The target is a STAS/SEC14 domain-containing protein from Chloroherpeton thalassium.

Target sequence: MNSKYLMSENNQPETRFNITPDEKHLYLQIRVFQPITNDLVIHLVRAIVQTSRSHKLQKQLLDLRGIKQLQKSYQLYDPIHHGLMNFRALFKFQIAIVVSPSETPPDFIQTIFVKNGMNIKLFEDEAEALTWLDINS

Starting nanobody binder, numbered sequentially along the chain: DVQLVESGGGVVQPGGSLRLSCVASGYPVSSFSMGWYRQAPGKEREKVAHIFITGSISYADSAKGRFTISRDESKNTVYLQMNSLRPEDTAAYYCRAFDSDKYKVYWGQGTLVTVSS

Structure prediction before any mutation:
Amino acid sequence: MNSKYLMSENNQPETRFNITPDEKHLYLQIRVFQPITNDLVIHLVRAIVQTSRSHKLQKQLLDLRGIKQLQKSYQLYDPIHHGLMNFRALFKFQIAIVVSPSETPPDFIQTIFVKNGMNIKLFEDEAEALTWLDINS
Amino acid sequence: DVQLVESGGGVVQPGGSLRLSCVASGYPVSSFSMGWYRQAPGKEREKVAHIFITGSISYADSAKGRFTISRDESKNTVYLQMNSLRPEDTAAYYCRAFDSDKYKVYWGQGTLVTVSS
């Protein structure tokens, strides 16, 4: 089943994020529109894993530029309790995260993901992120 | 140890021009997402312009059409050419570098621009 829209637990369209393969079927495009909370992360990781298996794609572009005040979003997320225990499936992926330039970058990405040895890197430019994913070759 | 040193600020009349320079040491400017921010008295620091590793450029609305960011890798320098200056452009201007490999932001000490008649 290849649906354009992901469904929530109550069979409602998911509105907090969107996951689609790119036109050439080389990577997943993931866009997040609401603050990072524990509940959002749980549902997002499950959706990423499911969609990645369905499309056989292990490269991902996670676009967080749609989140207002991303640093405040970090305060809603508990990285210690959710980072290592809930993200083992992500170890098989290469994930480029794109954020808008800000006075300070969101440090939960470094604390949870990069420092735990996941293949994840943060960028301020989408074209740079795609180059790191080796998509334009 | 990345260090950023701004220069080129000063006092100019409305309609005038200035070119700010940000000289980096420690690492090539082509390895960073580079940008200019400014802070007027009593206001929060705000984005002015960015030049990314790929060469892509982004401007704040207040800078579009008047300011130009550029990069000279041979001098390890990022520039902000400011034209058609207005009194509301008066601020301390700061150079910013983001290192995606070290996940770290570096700031310069700032250079003062004053636009007054």

All structures and binding effects described here are computed predictions, not measurements.

Problem: What do H50L in CDR2 and S100N in CDR3 do to the starting template?

Solution: Predicted binding is reduced. In the template, binder His50 rests on target Pro101, while binder Ser100 grazes target Lys121 and Leu122. The mutant has no reliable pose, so neither substitution can be singled out.

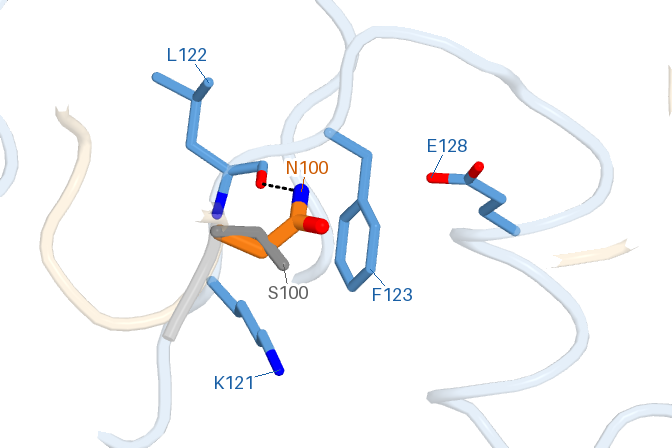
S100N is shown near target Lys121, Leu122, Phe123 and Glu128, with the old side chain gray, the new one orange and target residues blue. Each close-up shows one of several predicted models, with close polar atoms joined by dashes; a bond that most other predictions lack is treated as absent in the text.

Problem: How does the template respond to S56T in CDR2 with S100F?

Solution: Computed binding goes down sharply, and no dependable pose emerges. Binder Ser56 only brushes target Asp125, and binder Ser100 is similarly peripheral. Larger side chains may not fit, but the old contacts do not explain so large a loss.

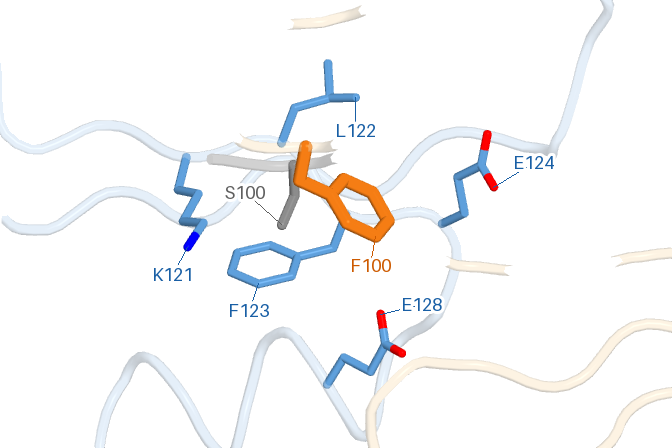
S100F is shown with target Lys121, Leu122, Phe123, Glu124 and Glu128.

Problem: What follows from I53V and S58E, both in CDR2?

Solution: The modelled interface improves, and this mutant becomes the template. The shorter Val53 lies against target Glu128 as isoleucine did, and binder position 58 makes no lasting contact before or after. Binder Ser33 gains packing on target Glu124, but the contacts do not reveal which substitution helps.

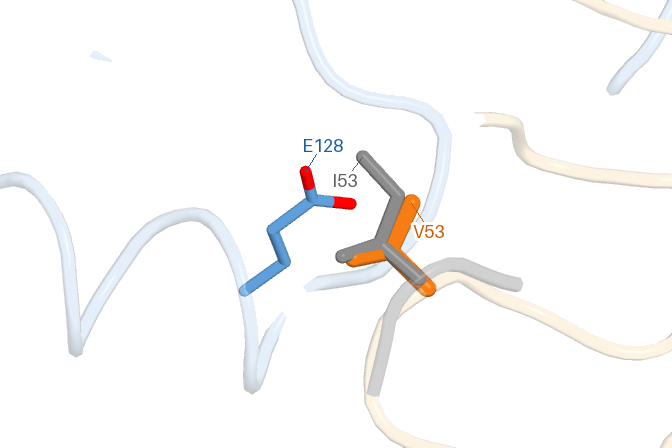
I53V is shown beside target Glu128.

Problem: What is the effect of Y103Q in CDR3?

Solution: The mutant is a far better predicted binder and is carried forward. Binder Tyr103 lay on target Val114 and Leu122 and hydrogen-bonded to the Ile120 backbone. Gln103 instead meets target Gln110, Lys121 and Leu122, bonding to the Leu122 backbone.

A slim, flexible amide probably suits this strand better than a bulky ring. Nearby, binder Phe98 gains contact with target Thr104 and binder Ser100 with target Phe123, although binder Thr54 leaves target Ala127 and Glu128.

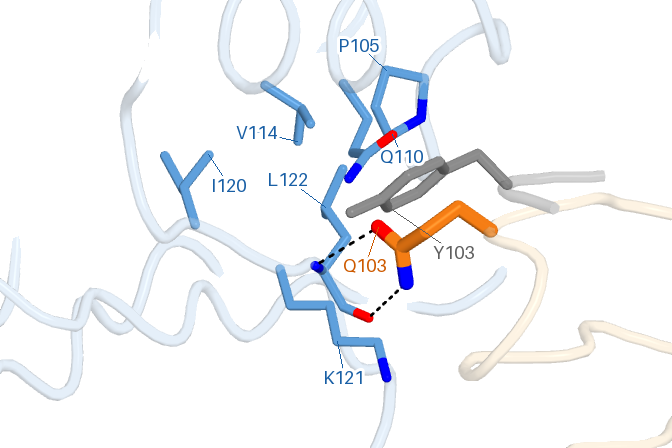
Y103Q is shown among target Pro105, Gln110, Val114, Ile120, Lys121 and Leu122.

Problem: How does the template fare with T54S in CDR2 and R96W in CDR3?

Solution: The modelled interface deteriorates severely, leaving no trustworthy pose. Binder Thr54 hydrogen-bonded to target Asp125. Binder Arg96 formed a salt bridge with target Glu124 and hydrogen bonds to Thr104 and the Pro101 backbone. Serine keeps a hydroxyl, whereas tryptophan cannot replace the charge, making R96W the likelier cause, though it is not tested alone.

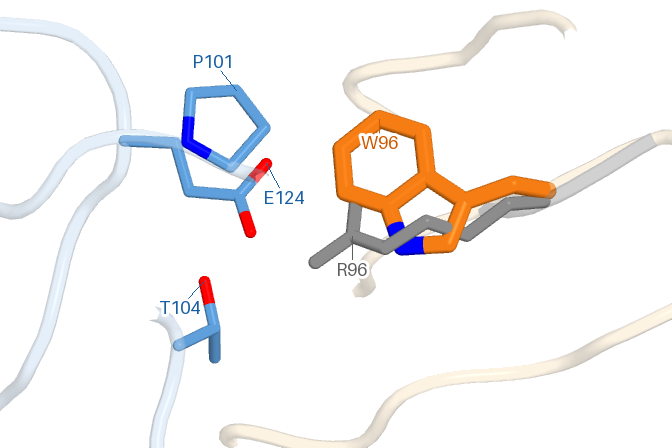
R96W, laid onto the template's pose, is shown with target Pro101, Thr104 and Glu124.

Problem: What happens with F32L in CDR1 and F52Y in CDR2?

Solution: The pair is computed to be favorable and joins the template. Binder position 32 has no stable target contact in either form. Tyr52 covers target Pro101, Glu124 and Asp125 as phenylalanine did, and its hydroxyl may suit these acidic surroundings.

The binder's Val53 backbone gains a hydrogen bond to target Asp125, while binder Asp101 loses its salt bridge to target Lys121. The credit cannot be divided between the substitutions.

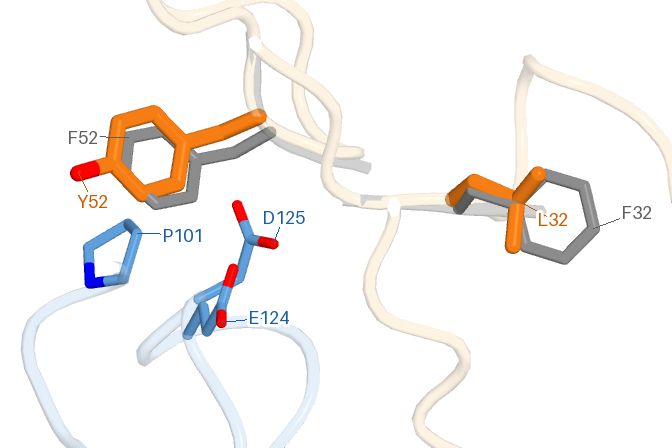
F52Y and F32L are shown with target Pro101, Glu124 and Asp125.

Problem: What comes of combining S33K in CDR1 with Y52I?

Solution: Predicted binding is greatly reduced, and the mutant cannot be placed with confidence. Binder Ser33 hydrogen-bonded to target Glu124, which the Tyr52 ring also touched. Lysine complements that residue's charge but may be too long for the space, and isoleucine lacks the ring's flat face.

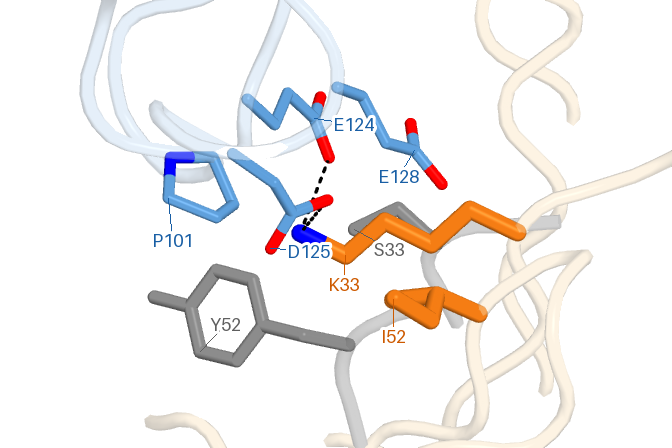
S33K and Y52I are shown with target Pro101, Glu124, Asp125 and Glu128.

Problem: What does Y52I do by itself?

Solution: Computed binding goes down. Ile52 touches target Asp125 but misses Pro101 and Glu124, and the binder's Val53 backbone loses its bond to Asp125. The ring apparently spans a surface that isoleucine cannot. The steeper fall in the previous mutant suggests that S33K does additional harm.

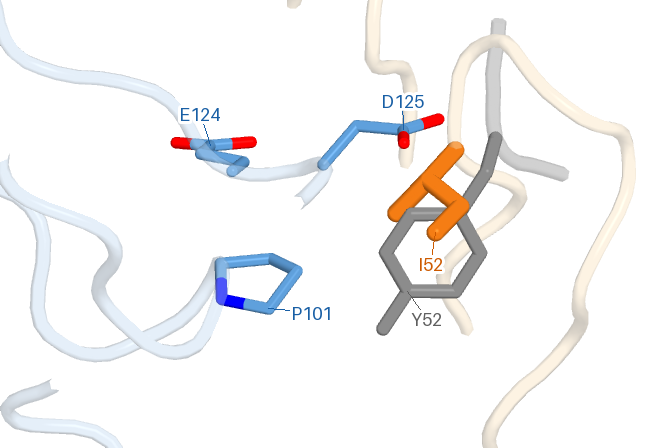
Y52I is shown with target Pro101, Glu124 and Asp125.

Problem: How does Y52V with R96G compare with the template?

Solution: This is a much poorer predicted binder. Val52 reaches only target Asp125, and Gly96 gives up arginine's salt bridge to target Glu124 and its hold on Pro101. Binder His50 picks up a hydrogen bond to target Glu124, which seemingly cannot compensate for losing both large side chains.

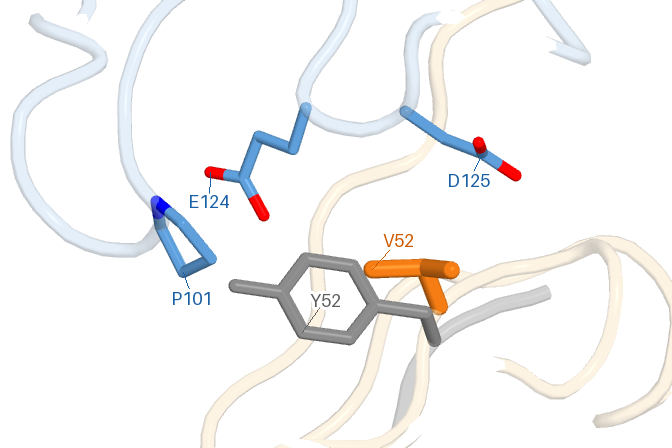
Y52V is shown with target Pro101, Glu124 and Asp125.

Problem: What is the result of Y52E together with K104H in CDR3?

Solution: The combination is computed to be unfavorable. Glu52 loses the ring's contacts with target Pro101 and Glu124 and brings a negative charge close to Asp125, probably causing repulsion. His104 drops the contact that lysine made with target Asp107, so either substitution may contribute.

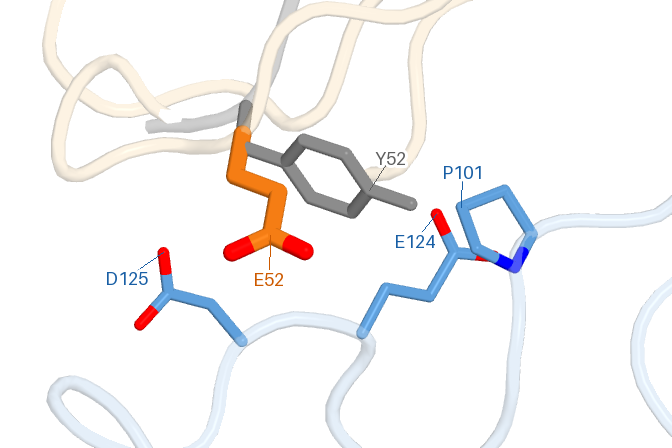
Y52E is shown with target Pro101, Glu124 and Asp125.

Problem: What do H50W and T54R do in CDR2?

Solution: The modelled interface deteriorates. Trp50 still sits on target Pro101, while Arg54 bonds to target Asp125 through its backbone and extends to Ala127 and Thr131. However, binder Val53 loses its hold on target Asp125, and binder Arg96 its bond to the target's Pro101 backbone. The added bulk may displace these neighbors.

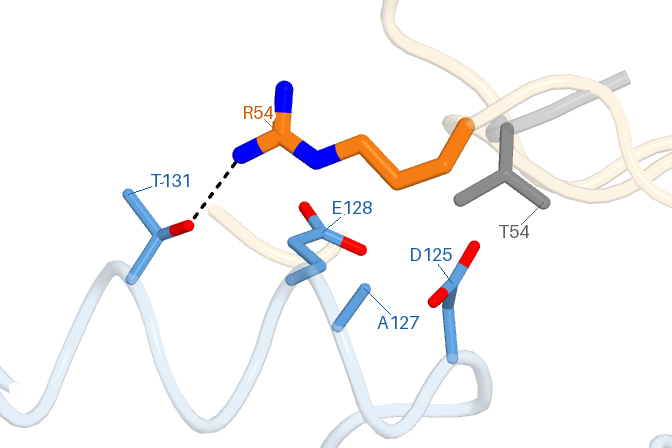
T54R is shown with target Asp125, Ala127, Glu128 and Thr131.

Problem: How does the template take T54D with S100L?

Solution: Predicted binding is strongly reduced. Asp54 replaces threonine's hydrogen bond to target Asp125 with a close pairing of like charges. Leu100 lies against target Lys121 and Phe123 but lacks serine's hydrogen bond to Glu128 and its backbone bond to Lys121. Both changes plausibly cost polar complementarity.

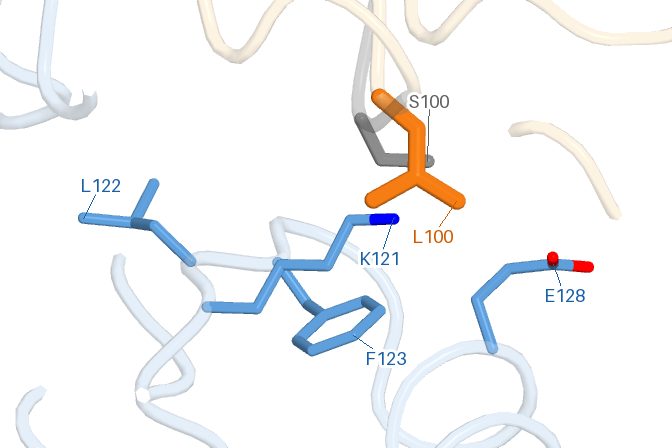
S100L is shown with target Lys121, Leu122, Phe123 and Glu128.

Problem: What happens when V53I restores the original residue?

Solution: Predicted binding is essentially unchanged, and the template keeps valine. Ile53 retains the backbone bond and packing with target Asp125, though contact with target Glu128 lapses, as does binder Thr54's hydrogen bond to Asp125. Either branched side chain seems acceptable, perhaps because the bond comes from the backbone.

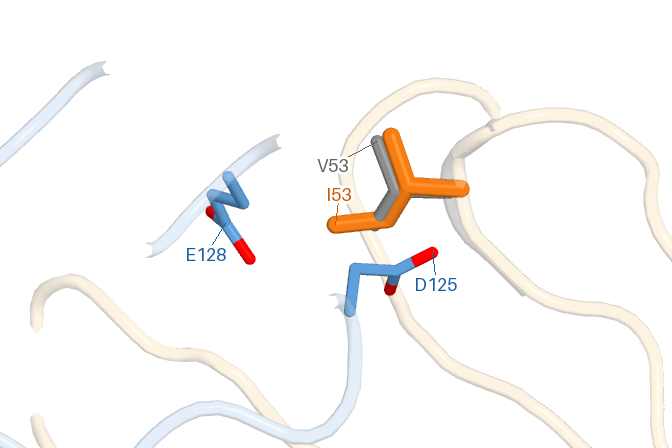
V53I is shown with target Asp125 and Glu128.

Problem: What is the effect of S33T with D101G in CDR3?

Solution: Computed binding goes down steeply. Thr33 still touches target Glu124 but loses serine's hydrogen bond, perhaps because its methyl group misaligns the hydroxyl. Binder position 101 only skims target Lys121 either way, yet glycine could loosen the loop, and the binder's Ser100 backbone does lose its bond to Lys121.

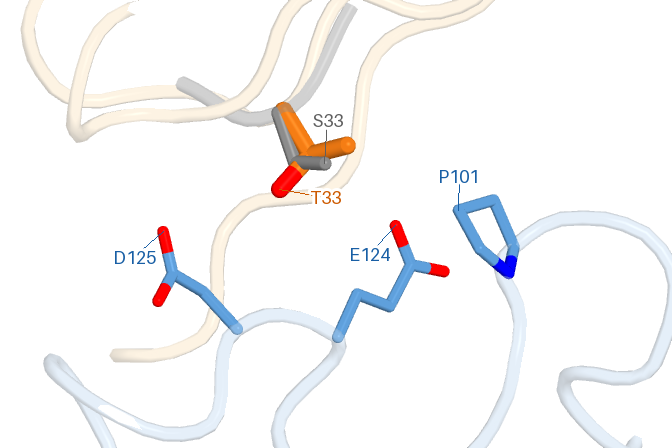
S33T is shown with target Pro101, Glu124 and Asp125.

Problem: How does a mutant carrying H50D and R96L fare?

Solution: It is computed to be highly unfavorable, with no credible pose. Binder His50 and Arg96 both lay against target Pro101. Leucine cannot form arginine's salt bridge to target Glu124, and aspartate adds negative charge near an acidic patch, so both are plausible causes.

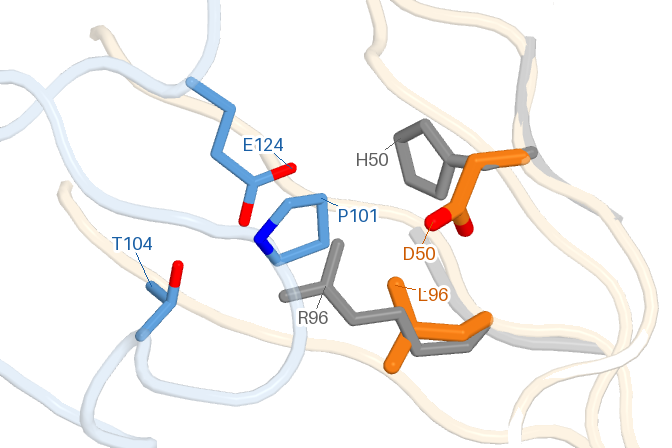
R96L and H50D, laid onto the template's pose, are shown with target Pro101, Thr104 and Glu124.

The best design carries F32L, F52Y, I53V, S58E and Y103Q. It is a far better predicted binder than the start, with a confidently modelled interface.

Final sequence: DVQLVESGGGVVQPGGSLRLSCVASGYPVSSLSMGWYRQAPGKEREKVAHIYVTGSIEYADSAKGRFTISRDESKNTVYLQMNSLRPEDTAAYYCRAFDSDKQKVYWGQGTLVTVSS

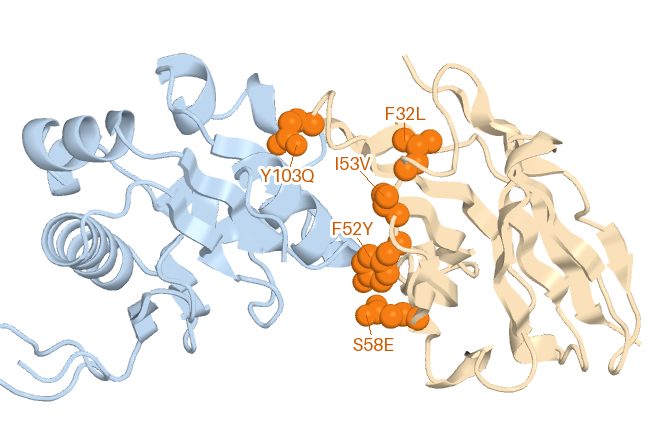
The final complex shows the target in pale blue, the binder in pale orange and the side chains that differ from the start as orange spheres.

For this target, the predictions favor an aromatic ring at binder position 52, spanning target Pro101, Glu124 and Asp125, and glutamine at binder position 103, against the target's Lys121 and Leu122 strand. These preferences have support from single substitutions, as does tolerance of valine or isoleucine at binder position 53.

Paired substitutions suggest keeping the binder's positive Arg96 and small Ser33 at target Glu124, His50 on target Pro101, Thr54 at target Asp125, and Ser100 beside target Lys121 and Glu128. Binder Phe98, never varied, packs against target Leu122 through Glu124. The predictions argue against acidic side chains near target Asp125, losing the ring at binder position 52 or the charge at 96, and extra bulk at 33, 50, 54 or 100.